Q: The target is the DUF2922 domain-containing protein from Bacillota: MITKRLELIFQNAAGNRSTLAVIDPRENLTEAEVRAAMELILAKNIFTSPGGDLVAIVGARIVTREVTDIIAA
The starting nanobody, numbered sequentially along its chain, is: EVQLVESGGGLVQAGGSLRLSCAASGFTFSDNLMGWYRQAPGKQRVVVASILTNGSTYYSNSVKGRFTISRDNAKNTVYLQMNSLKPEDTAVYYCAKDNILSFLGRYGDADYWGQGTQVTVSS

Here is the predicted structure of the unmutated complex.
């Protein structure tokens, strides 16, 4: 079983990293599309974290998890 | 209250074209992401196209090059021009008021949905 999530990594006001995750992201997302979405998140200021509001983009990544059963359930 | 009303669906032969419209009300249209999703019988509703507040557009692989999403902020309306239609495009098409996280995902998890308009493409 292969699953994917898109992790959007931001810096918060305290200087720490805060990550928003999107399960089952769209295929063929480009850097430009992801950056545009992250910039909109910052501009709208609609998310916050324990260390305060999100203030900057750190990065974004696709995390792929593969599970192979050795003994099938 | 948020309302999204789709129109323009119908029956069309393969290779033909349709233009869907979605009239929006109850929110500041120009400040919101809009999208078109579709649901074939027995399947999950999936993204077809999205348009950001700055006019940038995004398409699923299955429709890229054939469909064009656009918006008219003066009319609070989003459009989907569908060309070179295939039987595989047969589905109920939904207009959506997207949110930024729903925009990044494959499946329908938008803030609000229209009632849908049927598109049927005959071979």
């Amino acid at each position: 079983m292969i699953t994917k999530r898109l992790e959007l990594i931001f810096q918060n006001a305290a200087g720490n990293r805060s990550t928003l995750a999107v399960i089952d992201p769209r295929e063929n997302l480009t850097e430009a599309e992801v950056r545009a979405a992250m910039e909109l998140i910052l501009a709208k200021n609609i998310f916050t974290s324990p260390g305060g509001d999100l203030v900057a983009i750190v990065g974004a990544r696709i995390v792929t998890r593969e599970v192979t059963d050795i003994i099938a359930a | 209250e948020v309302q999204l009303v789709e129109s323009g669906g119908g029956l069309v032969q393969a290779g033909g074209s349709l233009r869907l419209s979605c009239a929006a009300s109850g929110f500041t249209f120009s400040d919101n992401l809009m999208g078109w999703y579709r649901q074939a019988p027995g399947k999950q509703r999936v993204v077809v196209a999205s348009i950001l507040t700055n006019g940038s557009t995004y398409y699923s692989n299955s429709v890229k090059g054939r469909f064009t999403i656009s918006r008219d902020n003066a009319k609070n309306t989003v459009y989907l021009q569908m060309n070179s239609l295939k039987p595989e495009d047969t589905a109920v098409y939904y207009c959506a008021k997207d949110n930024i996280l729903s925009f990044l995902g494959r499946y329908g998890d938008a803030d609000y949905w229209g009632q849908g308009t049927q598109v049927t493409v005959s071979s």

A: All structures and binding changes here are computed predictions, not measurements.

Q: Is binding to the target enhanced by the Leu33→Ile variant?

A: No, predicted binding is essentially unaltered, so the starting design remains the incumbent. Leu33 in CDR1 rests against target Leu40. Isoleucine, similarly hydrophobic but branched nearer the backbone, only grazes it, at no apparent cost.

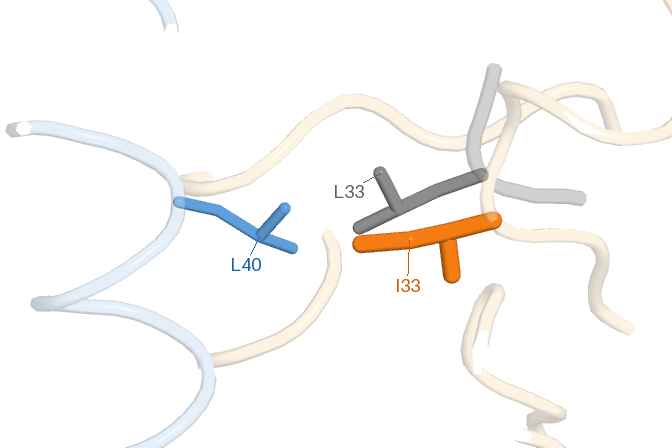
Leu33→Ile, with the old side chain gray, the new one orange and target Leu40 blue. Here and below, any dashes link polar atoms that lie close in one sampled model; the text goes by what most predictions agree on, which may be fewer bonds.

Q: I'm worried Leu33→Ile/Leu101→Phe might wreck binding. Should I be?

A: No, it is predicted to leave binding alone, and the incumbent stays. Ile33 meets target Leu40, while the larger Phe101 in CDR3 keeps leucine's contact with target Phe47 and adds Leu20 and Val22. However, binder Leu104 loses target Leu8 and Leu29, which may offset the gain.

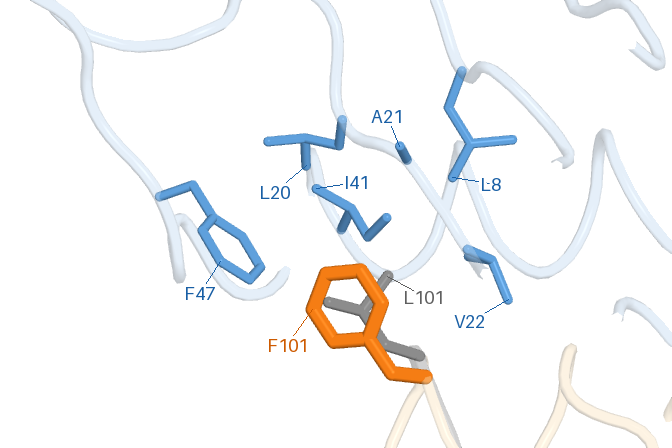
Leu101→Phe with target residues including Leu20, Val22 and Phe47.

Q: Where does the Ile100→Val/Tyr107→Asn variant land relative to the incumbent?

A: On par in the predictions, so neither CDR3 mutation is kept. The shorter Val100 retains target Ala37 and Ile41 but loses Leu40. Asn107 gives up tyrosine's contact with target Asp24, which forms a salt bridge with binder Arg106, perhaps in compensation.

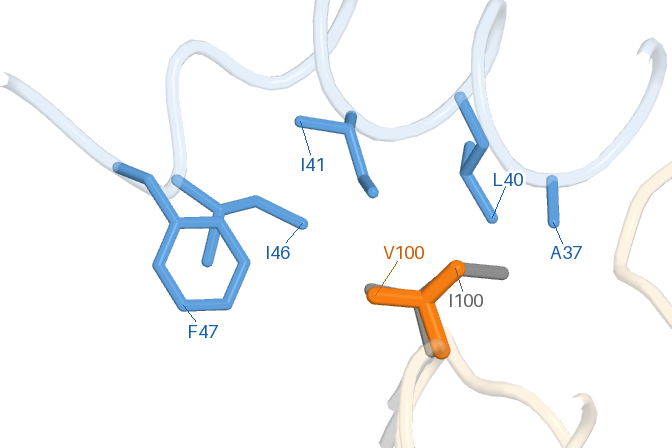
Ile100→Val with target residues including Ala37, Leu40 and Ile41.

Q: What does Leu33→Ile/Tyr107→Gly do to binding?

A: It strengthens predicted binding, and this variant becomes the incumbent. Ile33 only brushes target Leu40. Where Tyr107 lay against target Asp24, glycine just skims Ile23 and Asp24, and binder Arg106 now settles against that aspartate. Since Ile33 alone is neutral, Gly107 probably matters more, possibly by letting CDR3 bend more freely.

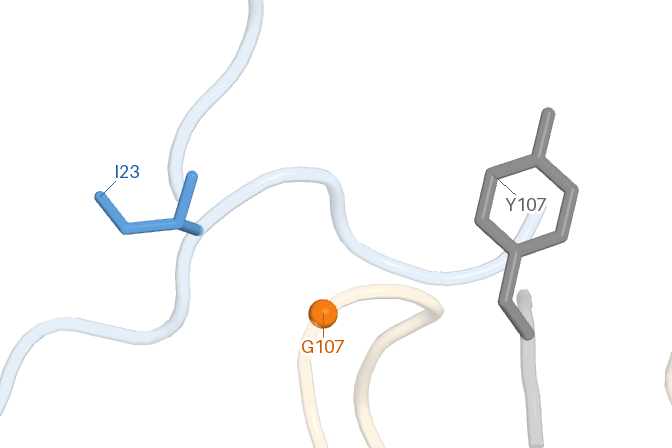
Tyr107→Gly near target Ile23, with the old binder laid onto the new pose.

Q: Does Leu52→Asp/Ser56→Thr enhance binding?

A: No, predicted binding is greatly diminished. In the incumbent's CDR2, Leu52 covers Ala36 and Leu40 on a target helix, and Ser56 lightly touches Ala36. The variant has no reliable bound structure, so its contacts are unknown. Placing a charge against that nonpolar patch is a plausible cause, but the mutations aren't separated.

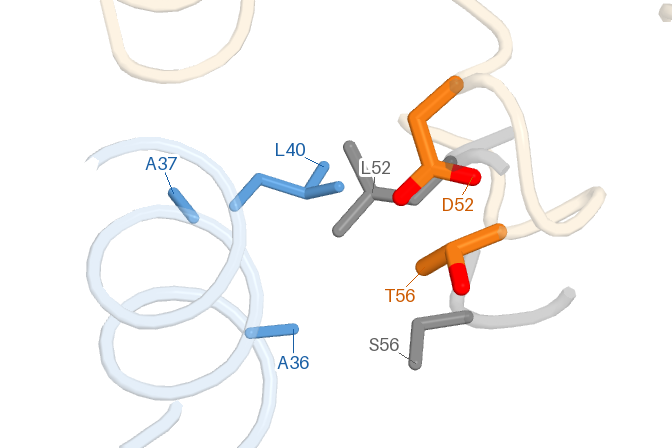
Leu52→Asp/Ser56→Thr with target Ala36, Ala37 and Leu40.

Q: Should I worry that Leu52→Ile might wreck binding?

A: Yes, binding is predicted to worsen sharply, and the nanobody can no longer be placed with confidence. Isoleucine matches leucine in size and hydrophobicity, so shape seems to matter, either for the fit against target Ala36 and Leu40 or for CDR2's own conformation.

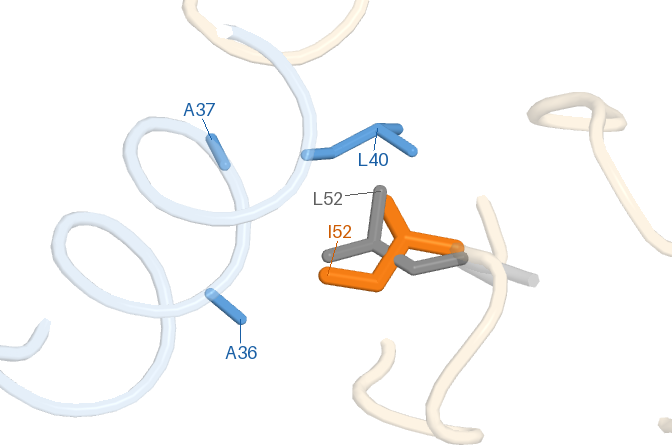
Leu52→Ile with target Ala36, Ala37 and Leu40.

Q: Where does Ile100→Thr/Leu101→Gly land against the incumbent?

A: Far below it, with no dependable predicted pose. Binder Ile100 normally presses on target Leu40 and Ile41, while Leu101 grazes target Val22 and Phe47. Making one polar and removing the other's side chain probably leaves this hydrophobic surface poorly covered.

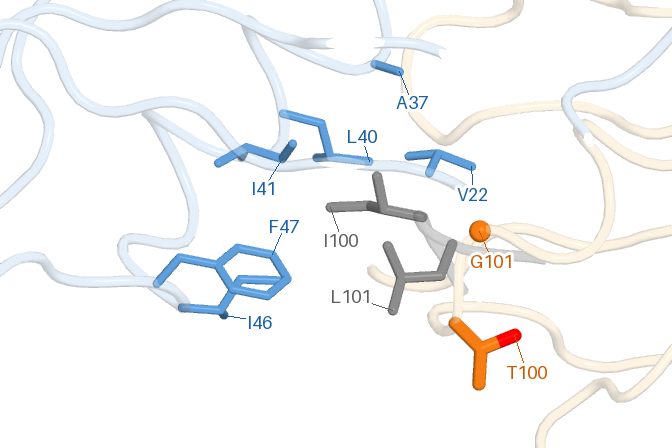
Ile100→Thr/Leu101→Gly laid onto the earlier design's pose, near target Val22, Leu40, Ile41 and Phe47.

Q: What does Leu52→Gly/Tyr58→Gln do to binding?

A: It weakens predicted binding severely, leaving the pose uncertain. Glycine removes the side chain covering target Ala36 and Leu40. Glutamine replaces a CDR2 tyrosine that lies against target Arg26, Leu29 and Glu33 and hydrogen-bonds to the Glu27 backbone. Either loss could be responsible.

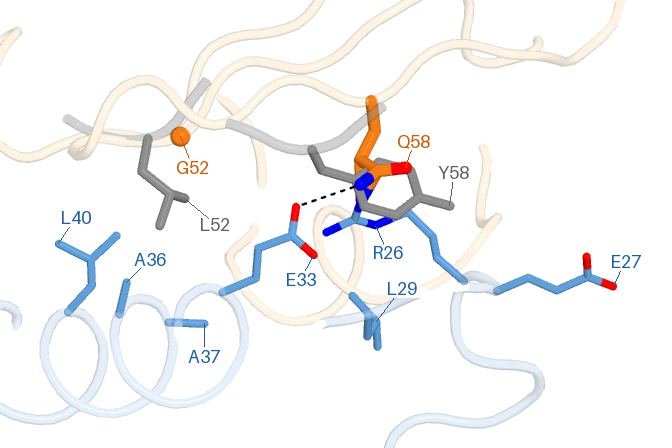
Leu52→Gly/Tyr58→Gln with target residues including Arg26, Glu27, Leu29, Ala36 and Leu40.

Q: Is binding enhanced by Leu104→Trp?

A: No, it is predicted to be drastically diminished. Leu104 in CDR3 nestles among target Leu6, Val22 and Ala37, between strands and helix, and its backbone hydrogen-bonds to that of target Arg26. Tryptophan yields no convincing pose, presumably because its double ring is too bulky for the pocket.

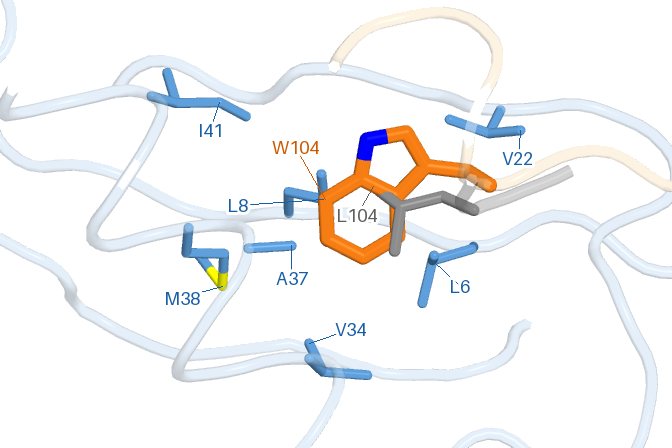
Leu104→Trp with target residues including Leu6, Leu8, Val22 and Ala37.

Q: I'm worried Phe103→Leu/Gly105→Ala might hurt binding. Should I be?

A: Yes, binding is predicted to worsen. In CDR3, Leu103 keeps the backbone hydrogen bond to target Arg26 but loses the ring's contact with Ala37, and binder Tyr58 loses target Leu29. Ala105 makes a backbone hydrogen bond to Arg26, which glycine only grazed. The lost packing may outweigh that gain.

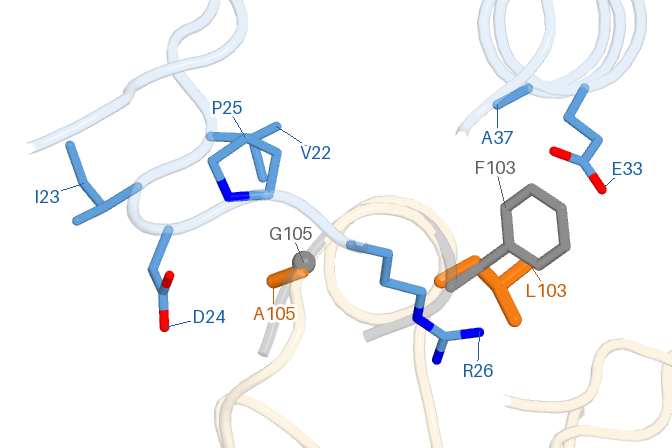
Phe103→Leu/Gly105→Ala with target Val22 through Arg26, Glu33 and Ala37.

Q: Where does Gly108→Ala land relative to the incumbent?

A: Above it in predicted binding, so it is carried forward. Neither residue at this CDR3 position makes lasting contact with the target, although binder Arg106 now leans on target Arg26. The contacts explain little; alanine may steady the loop by restricting its backbone.

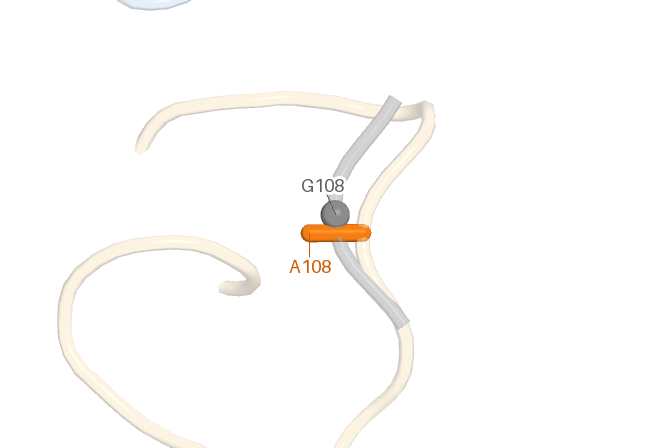
Gly108→Ala, with no target residue close enough to be drawn.

Q: What does Leu101→Phe/Ala110→Pro do to binding?

A: It strengthens modelled binding, and both mutations join the incumbent. Phe101 adds target Val22 to leucine's contact with Phe47, and binder Leu104 gains target Leu29 and Val34, though binder Ser50 loses its hydrogen bond to target Arg26. Pro110, like the alanine, has no steady target contact but may stiffen CDR3. Phe101 brought no gain in an earlier background, so it can't take sole credit.

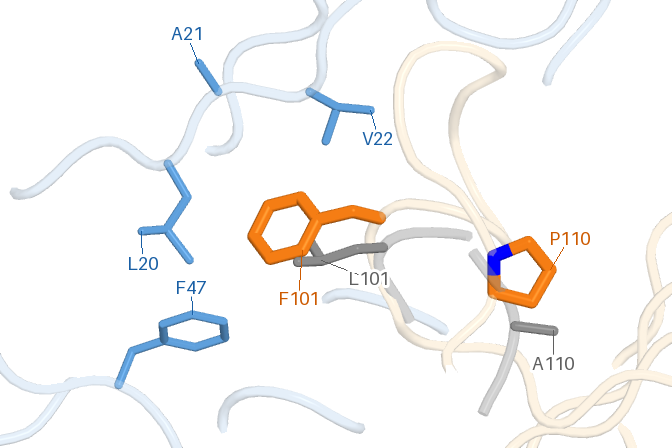
Leu101→Phe/Ala110→Pro with target Leu20, Ala21, Val22 and Phe47.

Q: Does the Asp31→Asn/Phe101→Gly variant enhance binding?

A: No, predicted binding is diminished. Asn31 in CDR1 preserves the backbone hydrogen bond to target Lys44. Gly101 abandons target Val22 and Phe47, and binder Gly107 loses a backbone hydrogen bond with target Ile23. Removing the ring is the likelier cause, though it isn't isolated.

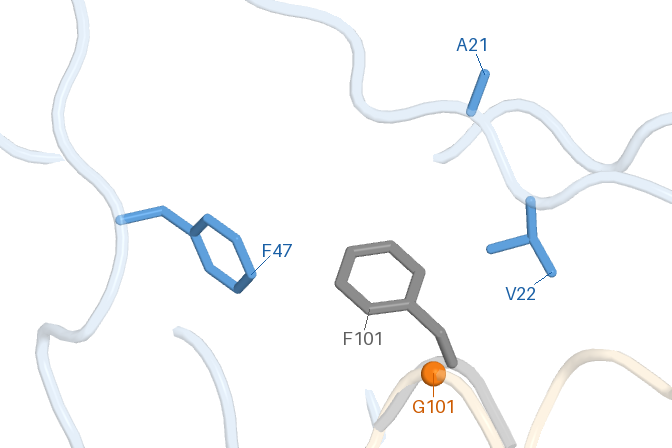
Phe101→Gly with target Ala21, Val22 and Phe47.

Q: Should I be worried about Thr57→Leu?

A: Yes, binding is expected to worsen. Either residue at this CDR2 position hardly reaches target Glu33, so the effect looks indirect. Binder Thr53 loses target Leu40, binder Phe103 shifts from target Ala37 to Glu33, and binder Arg106 loses its salt bridge with target Glu27. Threonine may help maintain CDR2's shape.

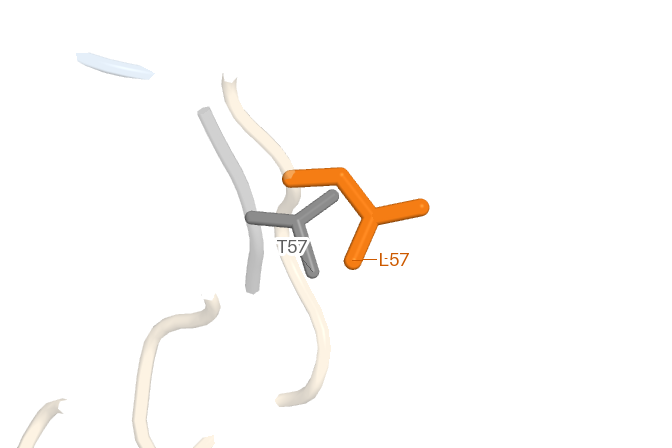
Thr57→Leu, with no target residue near enough to be drawn.

Q: Where does Tyr58→Thr/Ile100→Val land against the incumbent?

A: Below it in the predictions. Thr58 hydrogen-bonds to target Arg26 and touches Arg26 and Glu33, but lacks tyrosine's reach to Leu29 and the Glu27 backbone. Val100 keeps target Ile41 and loses Leu40. Val100 was tolerated in another pairing, which tentatively points to the missing tyrosine.

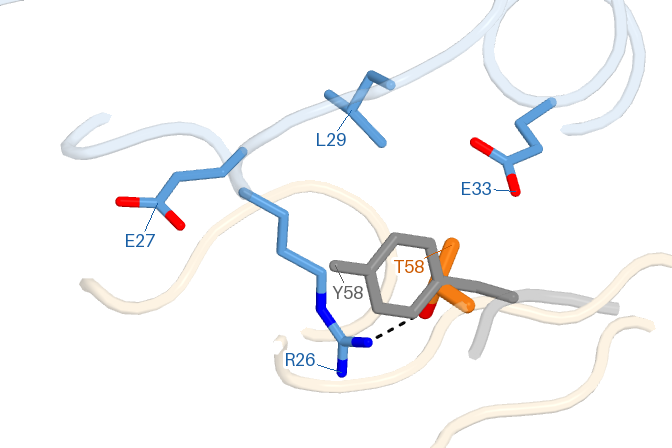
Tyr58→Thr with target Arg26, Glu27, Leu29 and Glu33.

Q: What does Gly105→Met/Arg106→His do to binding?

A: It weakens predicted binding. In CDR3, Met105 reaches target Val22 and Ile23 but loses glycine's backbone hydrogen bond to Arg26. His106 keeps the backbone pairing with target Asp24 and hydrogen-bonds to Glu27, yet arginine's salt bridges to both disappear. A shorter, mostly neutral histidine probably suits this acidic pair less well, though methionine may contribute.

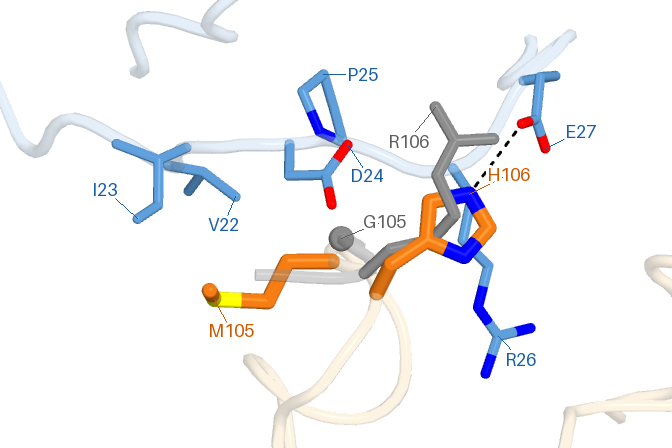
Gly105→Met/Arg106→His with target Val22 through Glu27.

Q: Is binding enhanced by Phe103→Val/Gly105→Pro?

A: No, predicted binding falls steeply, and no trustworthy pose emerges. Both original residues hydrogen-bond to target Arg26 through their backbones, and Phe103 also covers target Ala37. Branched valine and rigid proline may prevent CDR3 from making the turn around its Leu104.

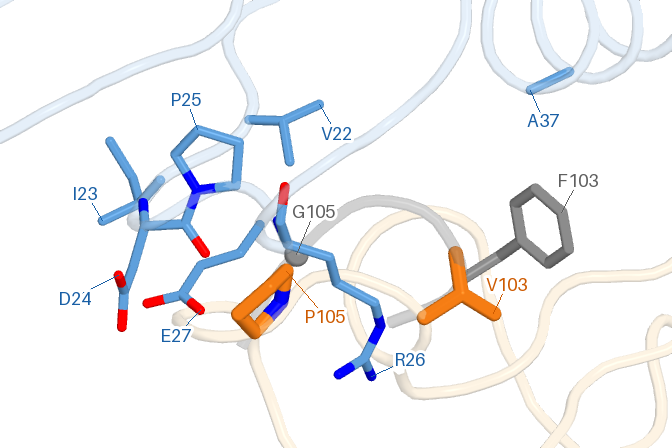
Phe103→Val/Gly105→Pro laid onto the earlier design's pose, with target Val22 through Glu27 and Ala37.

Q: I'm worried Asp31→Arg/Leu52→Ile might wreck binding. Should I be?

A: Yes, it is predicted to worsen, though less drastically than with Leu52→Ile earlier. Arg31 keeps the backbone hydrogen bond to target Lys44, and Ile52 touches target Ala37 as well as Ala36. But binder Arg106 loses its salt bridge to target Glu27, and binder Gly107 its backbone bond to target Ile23. Isoleucine may again be disturbing the fit.

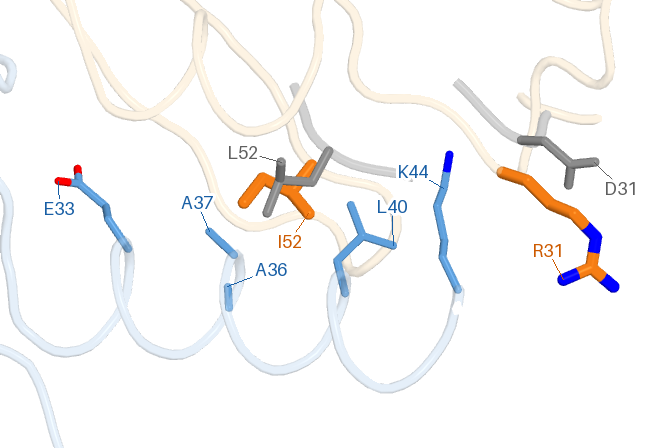
Asp31→Arg/Leu52→Ile with target Glu33, Ala36, Ala37, Leu40 and Lys44.

Q: Which design comes out best overall?

A: The one carrying Leu33→Ile/Leu101→Phe/Tyr107→Gly/Gly108→Ala/Ala110→Pro. It is predicted to bind far better than the start, with a confidently modelled interface.
Its sequence is: EVQLVESGGGLVQAGGSLRLSCAASGFTFSDNIMGWYRQAPGKQRVVVASILTNGSTYYSNSVKGRFTISRDNAKNTVYLQMNSLKPEDTAVYYCAKDNIFSFLGRGADPDYWGQGTQVTVSS

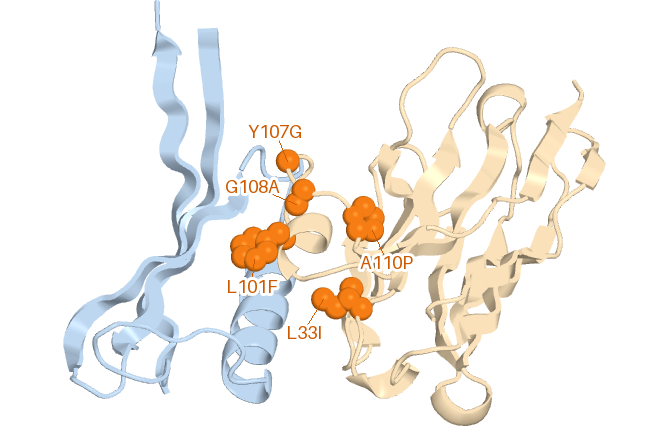
The whole final complex, with the target pale blue, the binder pale orange and side chains that differ from the start as orange spheres.

Q: What does this target want from a binder?

A: The predictions favor well-fitted hydrophobic side chains across its helix and strands. Binder Leu104 fills the pocket of target Leu6, Leu8, Val22, Leu29, Val34 and Ala37. Around it, Ile100 covers target Leu40 and Ile41, Phe101 target Val22 and Phe47, Phe103 target Ala37, and Leu52 target Ala36.

They also favor polar partners along target Ile23 to Glu27. The binder's backbone from Ser102 to Gly105 hydrogen-bonds to target Arg26, which the aromatic Tyr58 flanks. Binder Arg106 supplies a positive charge for target Asp24 and Glu27, and Gly107 pairs with the backbone of target Ile23. Ala108 and Pro110 may support that loop without steady contacts of their own.

The predictions argue against tryptophan at binder position 104, isoleucine at 52 and leucine at 57. With less certainty, because the mutations come in pairs, they also discourage aspartate or glycine at 52, threonine at 100, glycine at 101, and replacing Tyr58, Phe103, Gly105 or Arg106.